Changing a minibinder against a polyketide cyclase

The binder covered a largely helical face of its target, a polyketide cyclase, where charged and polar side chains surround a small nonpolar patch. The binder was 66 residues long and made most of its contacts through its fourth helix, with a few from its second.

Target sequence: MSKLKNNVEKLNALIREGKIREAFEKYYGDDVITQVNGNPPIHGKEANRKREVIFLQEIEKLNNAEINSVTFGGTEDNISMTEWAINIENKEGVKKIIYRVNVQHWKDNKIIDEKIYFCGDQKF

Starting binder: GEERLEELAAKFAAMTPEERQKFVEDIDTDSLKELLAELDAYNEKNNTNSIDLFILMIMVALGERQ

Here is the predicted structure of the unmutated complex.
């Protein structure tokens, strides 16, 4: 199993277990840049940790997280793309499904760039 | 002990986002560092979304004090 595939499998397992903080802290680089749907990018792990706080405050319960597909690529075997269907219950008790694709660029076993794509009025 | 952390975690989970922010802001740096270590140890056995949120908010506050 390649380093990339192994790292992605471990990252995704943590997310499926609801261990969002551990996934973030273990696999995201200190200088990571993230971007959602072409919005202004967020630079650095500290700024991105603040976004994780917002995410966790919105989610009351993660019921289920399904991986619809995962693809690996890049000239240096350094890009992953994971297609998610994440079933949540928000703080108002409303059940929602988050559909998104995470495109991740890896270096030295850490994510250094992540782009998240989705359509519609989904918040994350 | 563990019962103290469980009561604190339950109190934190019941707070609004604004109350959580103020709660963490009002704790001195050394006490936040001690609480973080306690919560990390507790979380190894009892991982929950609210404990993860608590830990992350402490880490953000400590980072802002640098």
């Amino acid at each position: 199993m390649s380093k990339l595939k192994n790292n992605v499998e471990k990252l995704n397992a943590l997310i499926r277990e609801g261990k969002i903080r551990e996934a973030f802290e273990k696999y995201y680089g200190d200088d990571v840049i993230t971007q959602v749907n072409g919005n202004p990018p967020i630079h650095g792990k500290e700024a991105n940790r603040k976004r994780e706080v917002i995410f966790l405050q919105e989610i009351e319960k993660l019921n289920n997280a399904e991986i619809n597909s995962v693809t690996f690529g890049g000239t240096e075997d350094n890009i992953s793309m994971t297609e998610w269907a994440i079933n949540i219950e928000n703080k108002e008790g409303v059940k929602k499904i988050i559909y998104r694709v995470n495109v991740q660029h890896w270096k030295d076993n850490k994510i250094i760039d992540e782009k998240i794509y989705f359509c519609g009025d989904q918040k994350f | 002990g563990e019962e103290r952390l469980e009561e604190l975690a339950a109190k934190f989970a019941a707070m609004t986002p604004e109350e959580r922010q103020k709660f963490v802001e009002d704790i001195d740096t050394d006490s936040l560092k001690e609480l973080l270590a306690e919560l990390d140890a507790y979380n190894e056995k009892n991982n929950t979304n609210s404990i993860d949120l608590f830990i992350l908010m402490i880490m953000v506050a400590l980072g802002e004090r640098q």

All structures and all gains or losses in binding were computed, and none was checked by experiment. Each step made one change to the parent, meaning the best design up to that point, and was judged against it.

Step 1. V to D at position 60, in helix 4, was predicted to diminish binding sharply. The valine had rested against target R49 and K50, and with aspartate no reliable complex could be modelled. Although both neighbours are positive, the valine probably used their hydrocarbon stems, where a short, charged side chain would be costly to bury.

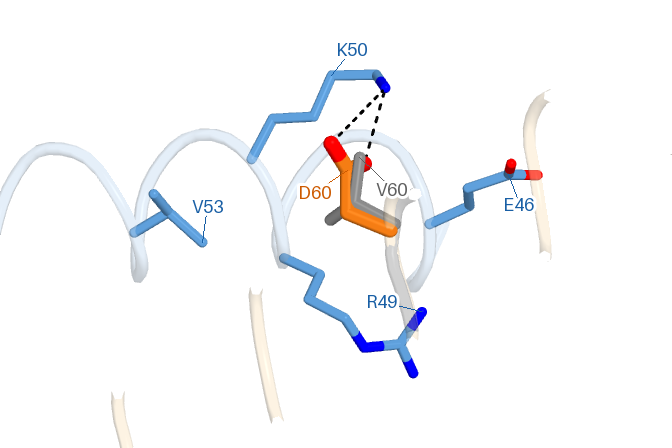
V to D at binder position 60 near target E46, R49, K50 and V53, with the old side chain gray, the new one orange and target residues blue. The close-ups each come from a single predicted structure, whose polar contacts are dashed; the discussion ignores those that don't recur across predictions.

Step 2. D to M at position 40, in helix 3, was expected to help binding. Both residues only grazed target R21, so direct contact did not explain the gain. Elsewhere, binder N47 gained a hydrogen bond to target K19, and binder N49 settled against target G18 and bonded to its backbone, suggesting a small shift in how the binder sat. This design became the parent.

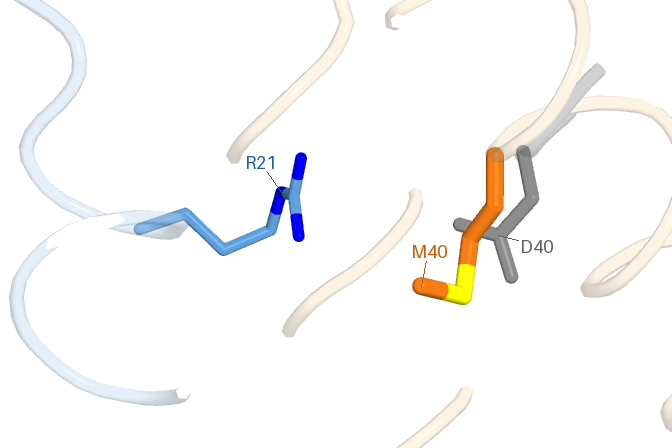
D to M at binder position 40, with target R21.

Step 3. G to H at position 63, in helix 4, was computed to be unfavorable. Histidine pressed against target E46, which glycine had hardly reached, and binder L56 gained contact with target E52. However, binder N47 and N49 lost their new contacts with target K19 and G18. The added bulk may have tilted the helix away from that loop.

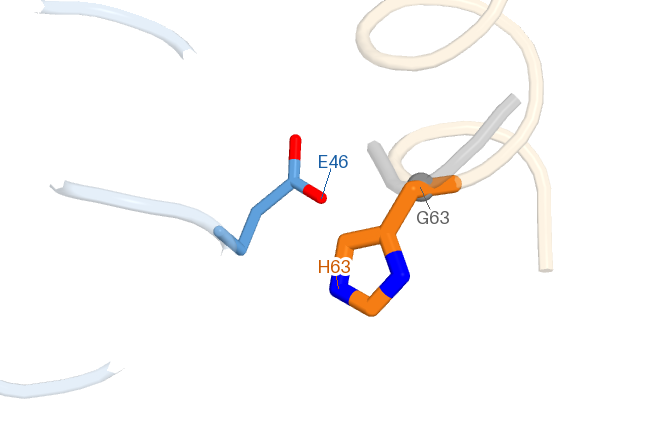
G to H at binder position 63, with target E46.

Step 4. M to L at position 57, in helix 4, was predicted to diminish binding. Leucine still lay against target V53, but hydrogen bonds were lost from binder R20 to target Q57, N47 to target K19, and N49 to the target G18 backbone. The flexible, unbranched methionine may have fitted in a way that leucine could not copy without disturbing its surroundings.

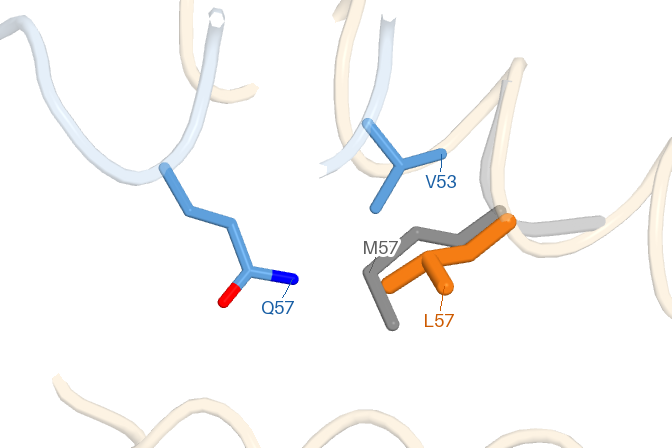
M to L at binder position 57, with target V53 and Q57.

Step 5. N to I at position 49, in helix 4, was predicted to boost binding. The asparagine had bonded to the backbone of target G18, whereas isoleucine lay against target L56, K61 and L62. Covering two leucines and a lysine with a nonpolar side chain apparently outweighed losing both that bond and the one from binder N47 to target K19. The new parent carried M40 and I49.

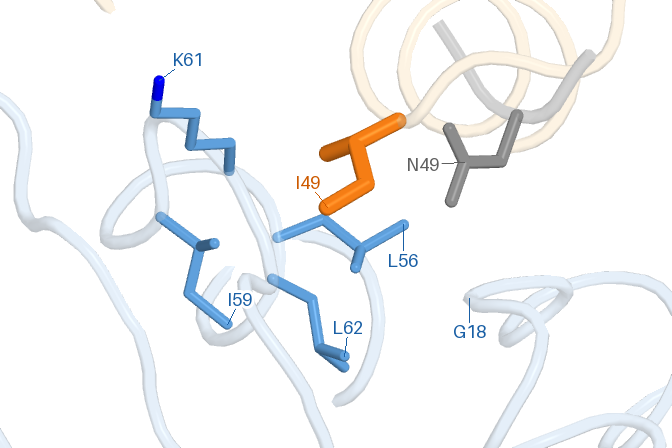
N to I at binder position 49, with the old binder laid onto the new pose and target G18, L56, I59, K61 and L62 drawn.

Step 6. V to S at position 60 was expected to hurt binding. Serine made a hydrogen bond to target E46 but gave up the valine's packing against target R49 and K50, and binder R20 lost its bond to target Q57. One polar contact seemed a poor exchange for that nonpolar fit.

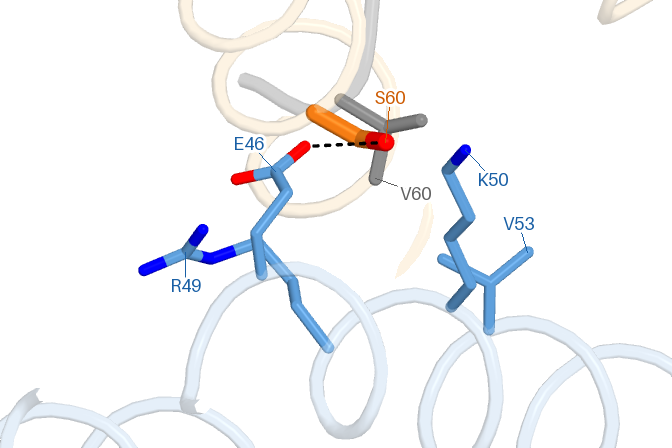
V to S at binder position 60, with target E46, R49, K50 and V53.

Step 7. V to A at position 60 was computed to be unfavorable. Alanine scarcely reached target R49 and K50, and the bond from binder R20 to target Q57 disappeared again, although binder I49 picked up target I59. Since alanine adds no polarity, the position probably needed valine's bulk as well as its nonpolar character.

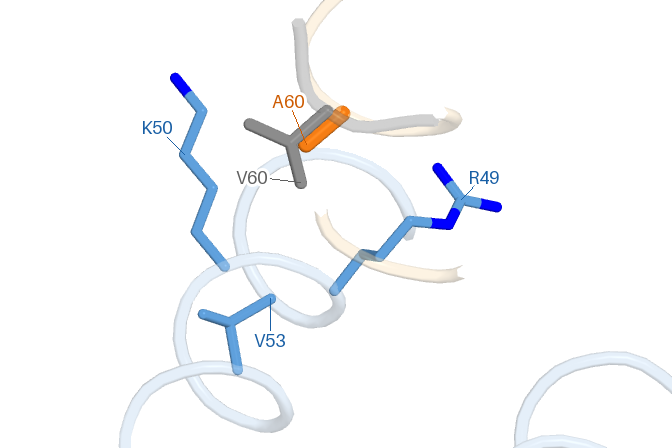
V to A at binder position 60, with target R49, K50 and V53.

Step 8. D to N at position 52, in helix 4, was predicted to leave binding about the same. The aspartate's salt bridge with target R21 became a hydrogen bond, and packing against that arginine remained. Binder I49 also reached target I59, and the L56 residues of the two chains met. A neutral polar group appeared to serve as well as a charge, and the parent stayed unchanged.

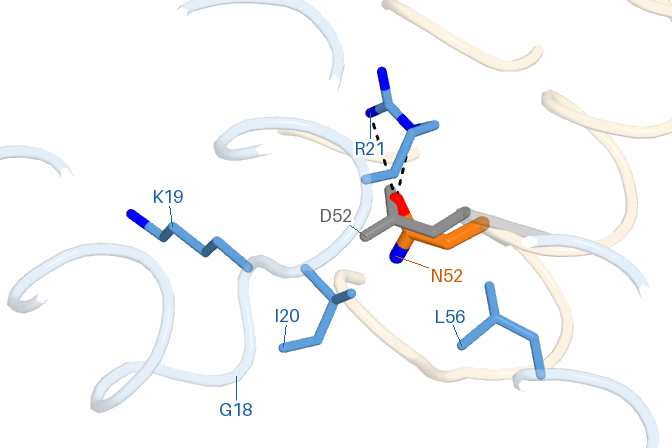
D to N at binder position 52, with target G18, K19, I20, R21 and L56.

Step 9. M to K at position 40 was computed to be roughly neutral. Lysine made no lasting target contact where methionine had brushed target R21, and binder I49 gained target I59. With two such different side chains performing alike, the benefit in step 2 may have come from removing aspartate. M40 was retained.

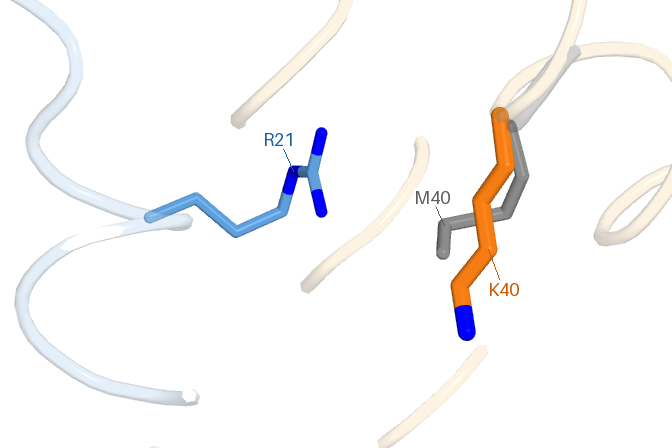
M to K at binder position 40, with target R21.

Step 10. For D to A at position 52, the prediction was diminished binding. Alanine lost the salt bridge and made only glancing contact with target R21 and L56. A new bond from binder N47 to the target E17 backbone did not appear to compensate. Together with step 8, this suggested that the charge was dispensable only if a hydrogen-bonding group remained.

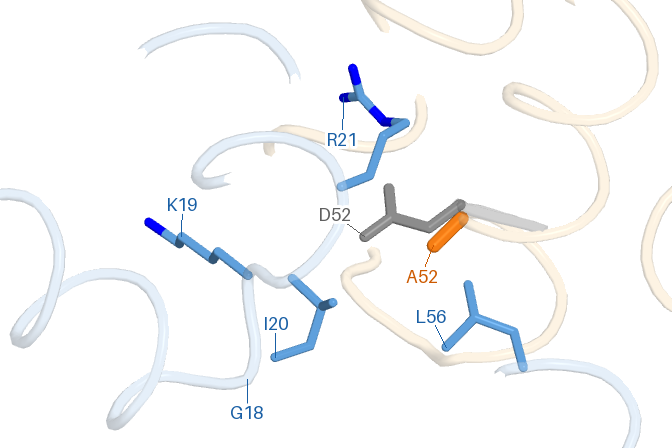
D to A at binder position 52, with target G18, K19, I20, R21 and L56.

Step 11. L to I at position 53, in helix 4, was expected to make little difference to binding. Isoleucine kept the leucine's contacts with target L56 and Q57 but lost target V53, which binder L56 took up, while binder I49 reached target I59. The site seemed to tolerate a new shape of the same size and chemistry. The parent kept its leucine.

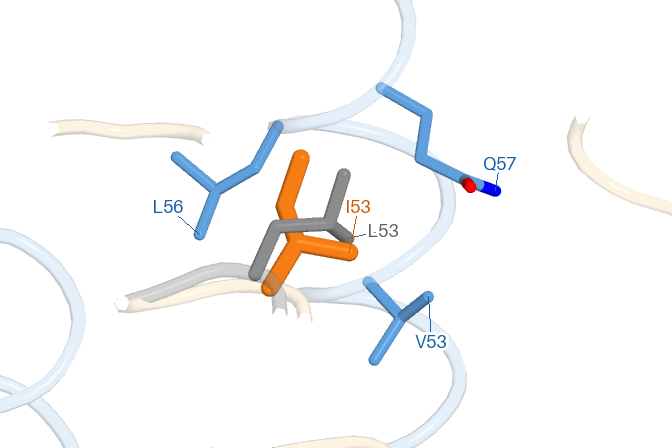
L to I at binder position 53, with target V53, L56 and Q57.

Step 12. D to V at position 52 was computed to be strongly unfavorable. The aspartate had paired with target R21, and the valine variant gave no trustworthy pose from which to read contacts. Like alanine, valine has no side-chain hydrogen bonds to offer, and its branching close to the backbone may also have crowded the site or strained the helix.

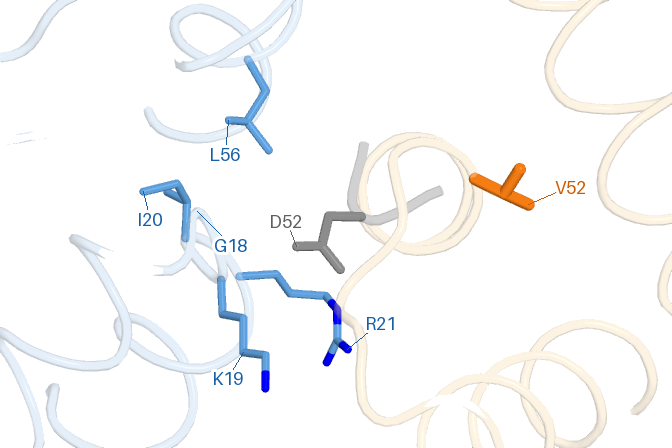
D to V at binder position 52, with the variant laid onto the earlier design's pose and target G18, K19, I20, R21 and L56 drawn.

Step 13. N to E at position 43, in helix 3, left predicted binding essentially unchanged. Glutamate formed a salt bridge with target R21, which asparagine had only skimmed. Binder D52 meanwhile lost its own bridge to that arginine and bonded to the target I20 backbone. The arginine seemed simply to have switched partners, and the change was not kept.

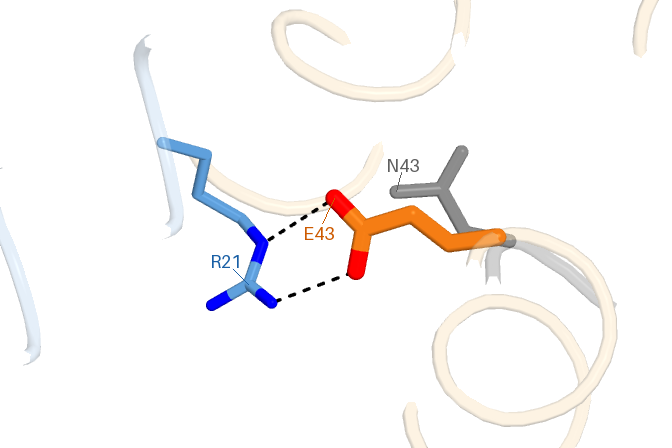
N to E at binder position 43, with target R21.

Step 14. D to W at position 52 was expected to hurt binding badly. Tryptophan lost the salt bridge but spread across target I20, R21, E52 and L56, and binder M40 closed on R21. Three existing contacts disappeared: binder I49 with target L56, binder L56 with target R21, and binder M59 with target E25. The large ring probably won its contacts by wedging its neighbours off the surface.

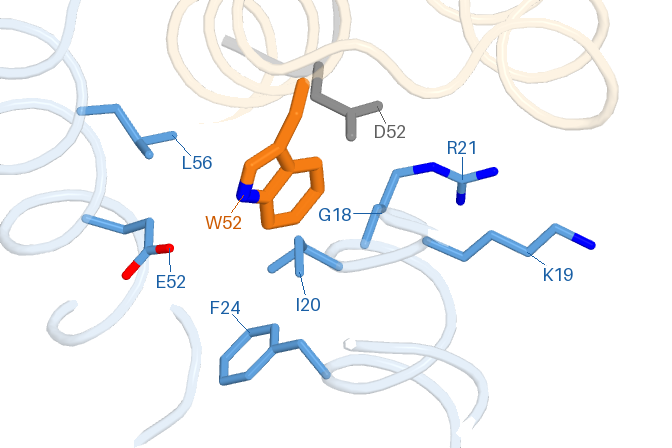
D to W at binder position 52, with target G18, K19, I20, R21, F24, E52 and L56.

Step 15. L to W at position 53 was predicted to diminish binding greatly. Tryptophan still met target L56 and Q57 but lost V53. Binder P17, in helix 2, also came away from target Q57, while binder N47 bonded to the target E17 backbone. A space that accepted leucine or isoleucine was likely too tight for the ring.

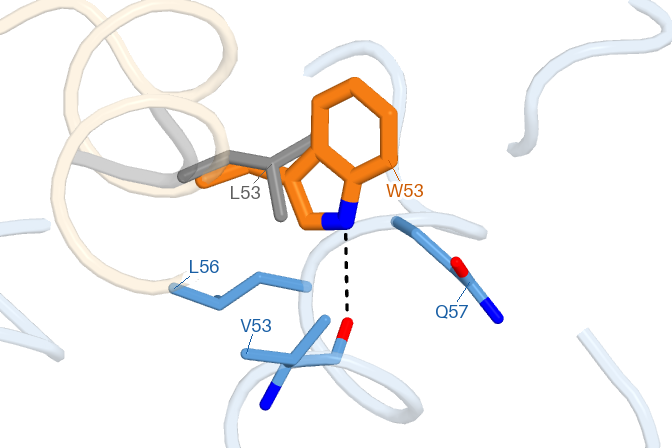
L to W at binder position 53, with target V53, L56 and Q57.

Step 16. L to A at position 53 was computed to be unfavorable. Of the leucine's three target partners, alanine kept L56 and lost V53 and Q57, though binder N47 again bonded to the target E17 backbone. The small side chain presumably left the patch underfilled, pointing to a preference for medium size.

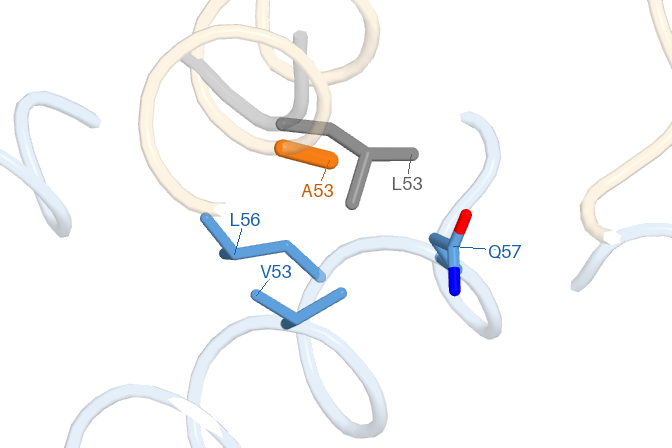
L to A at binder position 53, with target V53, L56 and Q57.

Step 17. R to Y at position 20, in helix 2, was expected to hurt binding severely. Arginine had hydrogen-bonded to target Q57, whereas tyrosine found no stable contact. The stiff ring probably could not match the reach of the flexible arginine. That bond had also vanished in steps 4, 6 and 7, which supported its importance, though its loss alone may not explain so large a drop.

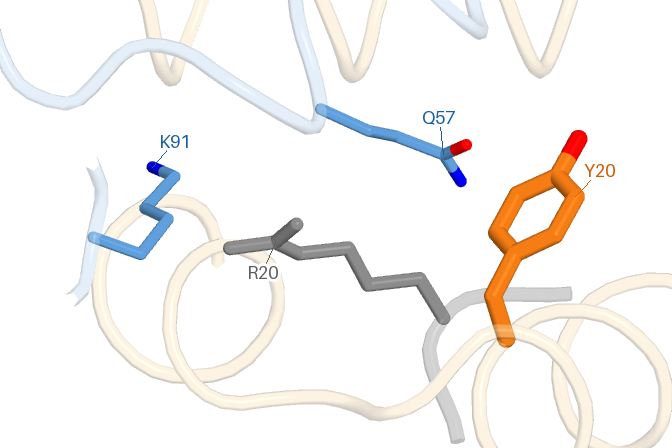
R to Y at binder position 20, with target Q57 and K91.

Step 18. D to Q at position 52 was predicted to boost binding. In place of the salt bridge, glutamine made hydrogen bonds to the target backbone at G18, I20 and R21, and lay against K19 and R21. Binder N43 gained a bond to target R21, and binder I49 extended to target I59 and E60. One carbon longer than asparagine, glutamine could apparently bring its amide to backbone groups that the shorter residue missed. It joined M40 and I49 in the parent.

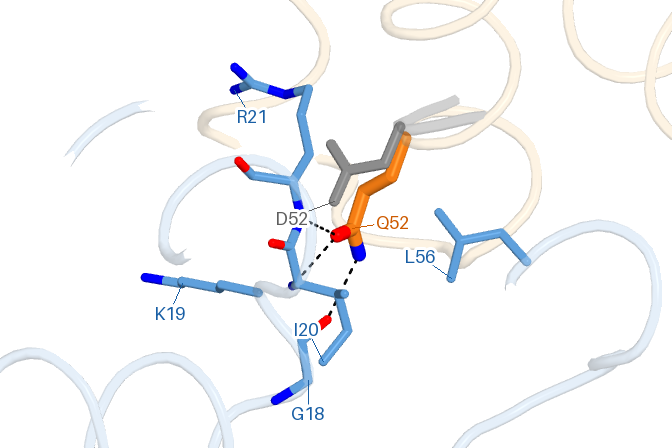
D to Q at binder position 52, with target G18, K19, I20, R21 and L56.

Step 19. L to Y at position 56, in helix 4, was computed to be unfavorable. Tyrosine kept the leucine's contacts with target R21, E25 and R49 and added target F24, E52, V53 and L56, while binder N47 bonded to the target G18 backbone. These added contacts did not explain the decline, though crowding or burial of the hydroxyl may have contributed. The leucine stayed.

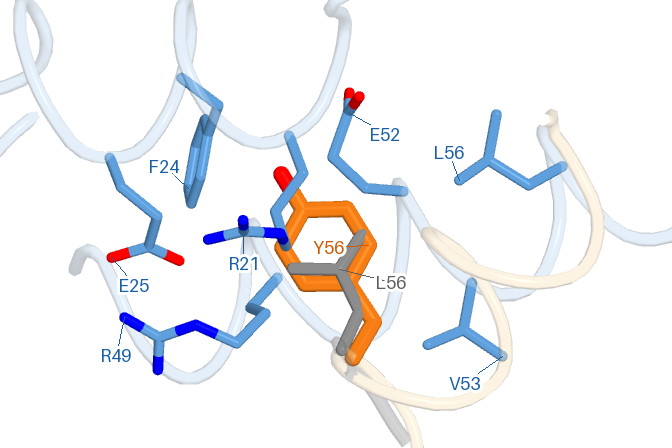
L to Y at binder position 56, with target R21, F24, E25, R49, E52, V53 and L56.

The best design came from step 18 and carried D to M at position 40, N to I at position 49 and D to Q at position 52. Its interface was modelled with confidence, and it was predicted to bind far better than the starting binder.

Final binder: GEERLEELAAKFAAMTPEERQKFVEDIDTDSLKELLAELMAYNEKNNTISIQLFILMIMVALGERQ

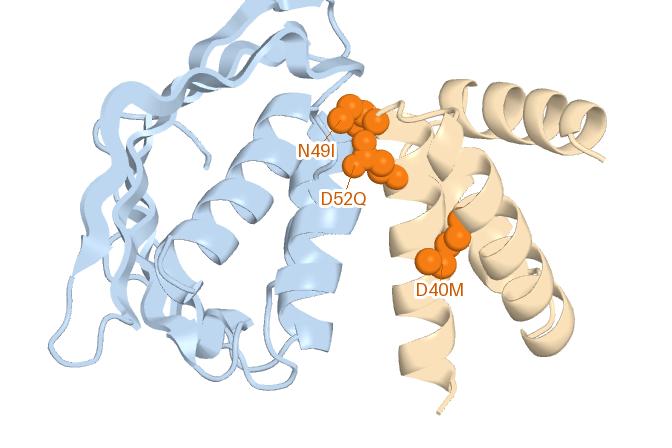
The whole final complex, with the target pale blue, the binder pale orange and the side chains that differ from the start as orange spheres.

For this target, the predictions favored medium-sized nonpolar side chains along binder helix 4. These were isoleucine at 49 against target L56 and I59 to K61, leucine or isoleucine at 53 against target L56 and Q57, leucine at 56 against target R21, E25 and R49, methionine at 57 against target V53, and valine at 60 against target R49 and K50. Binder I55, M59 and the salt bridge from E64 to target K50 also contributed contacts but were never varied.

The favored polar contacts were glutamine at binder position 52, bonded to the target backbone around G18 to R21, and arginine at 20, bonded to target Q57. Position 40 did better with methionine than aspartate, and lysine served about as well. The predictions argued against aromatic rings at binder positions 20, 52, 53, 56 and 63, alanine or valine at 52, alanine at 53, leucine at 57, and aspartate, serine or alanine at 60. Added bulk and new salt bridges were poor guides to predicted binding on this charged surface, which seemed to reward side chains that fitted without displacing their neighbours.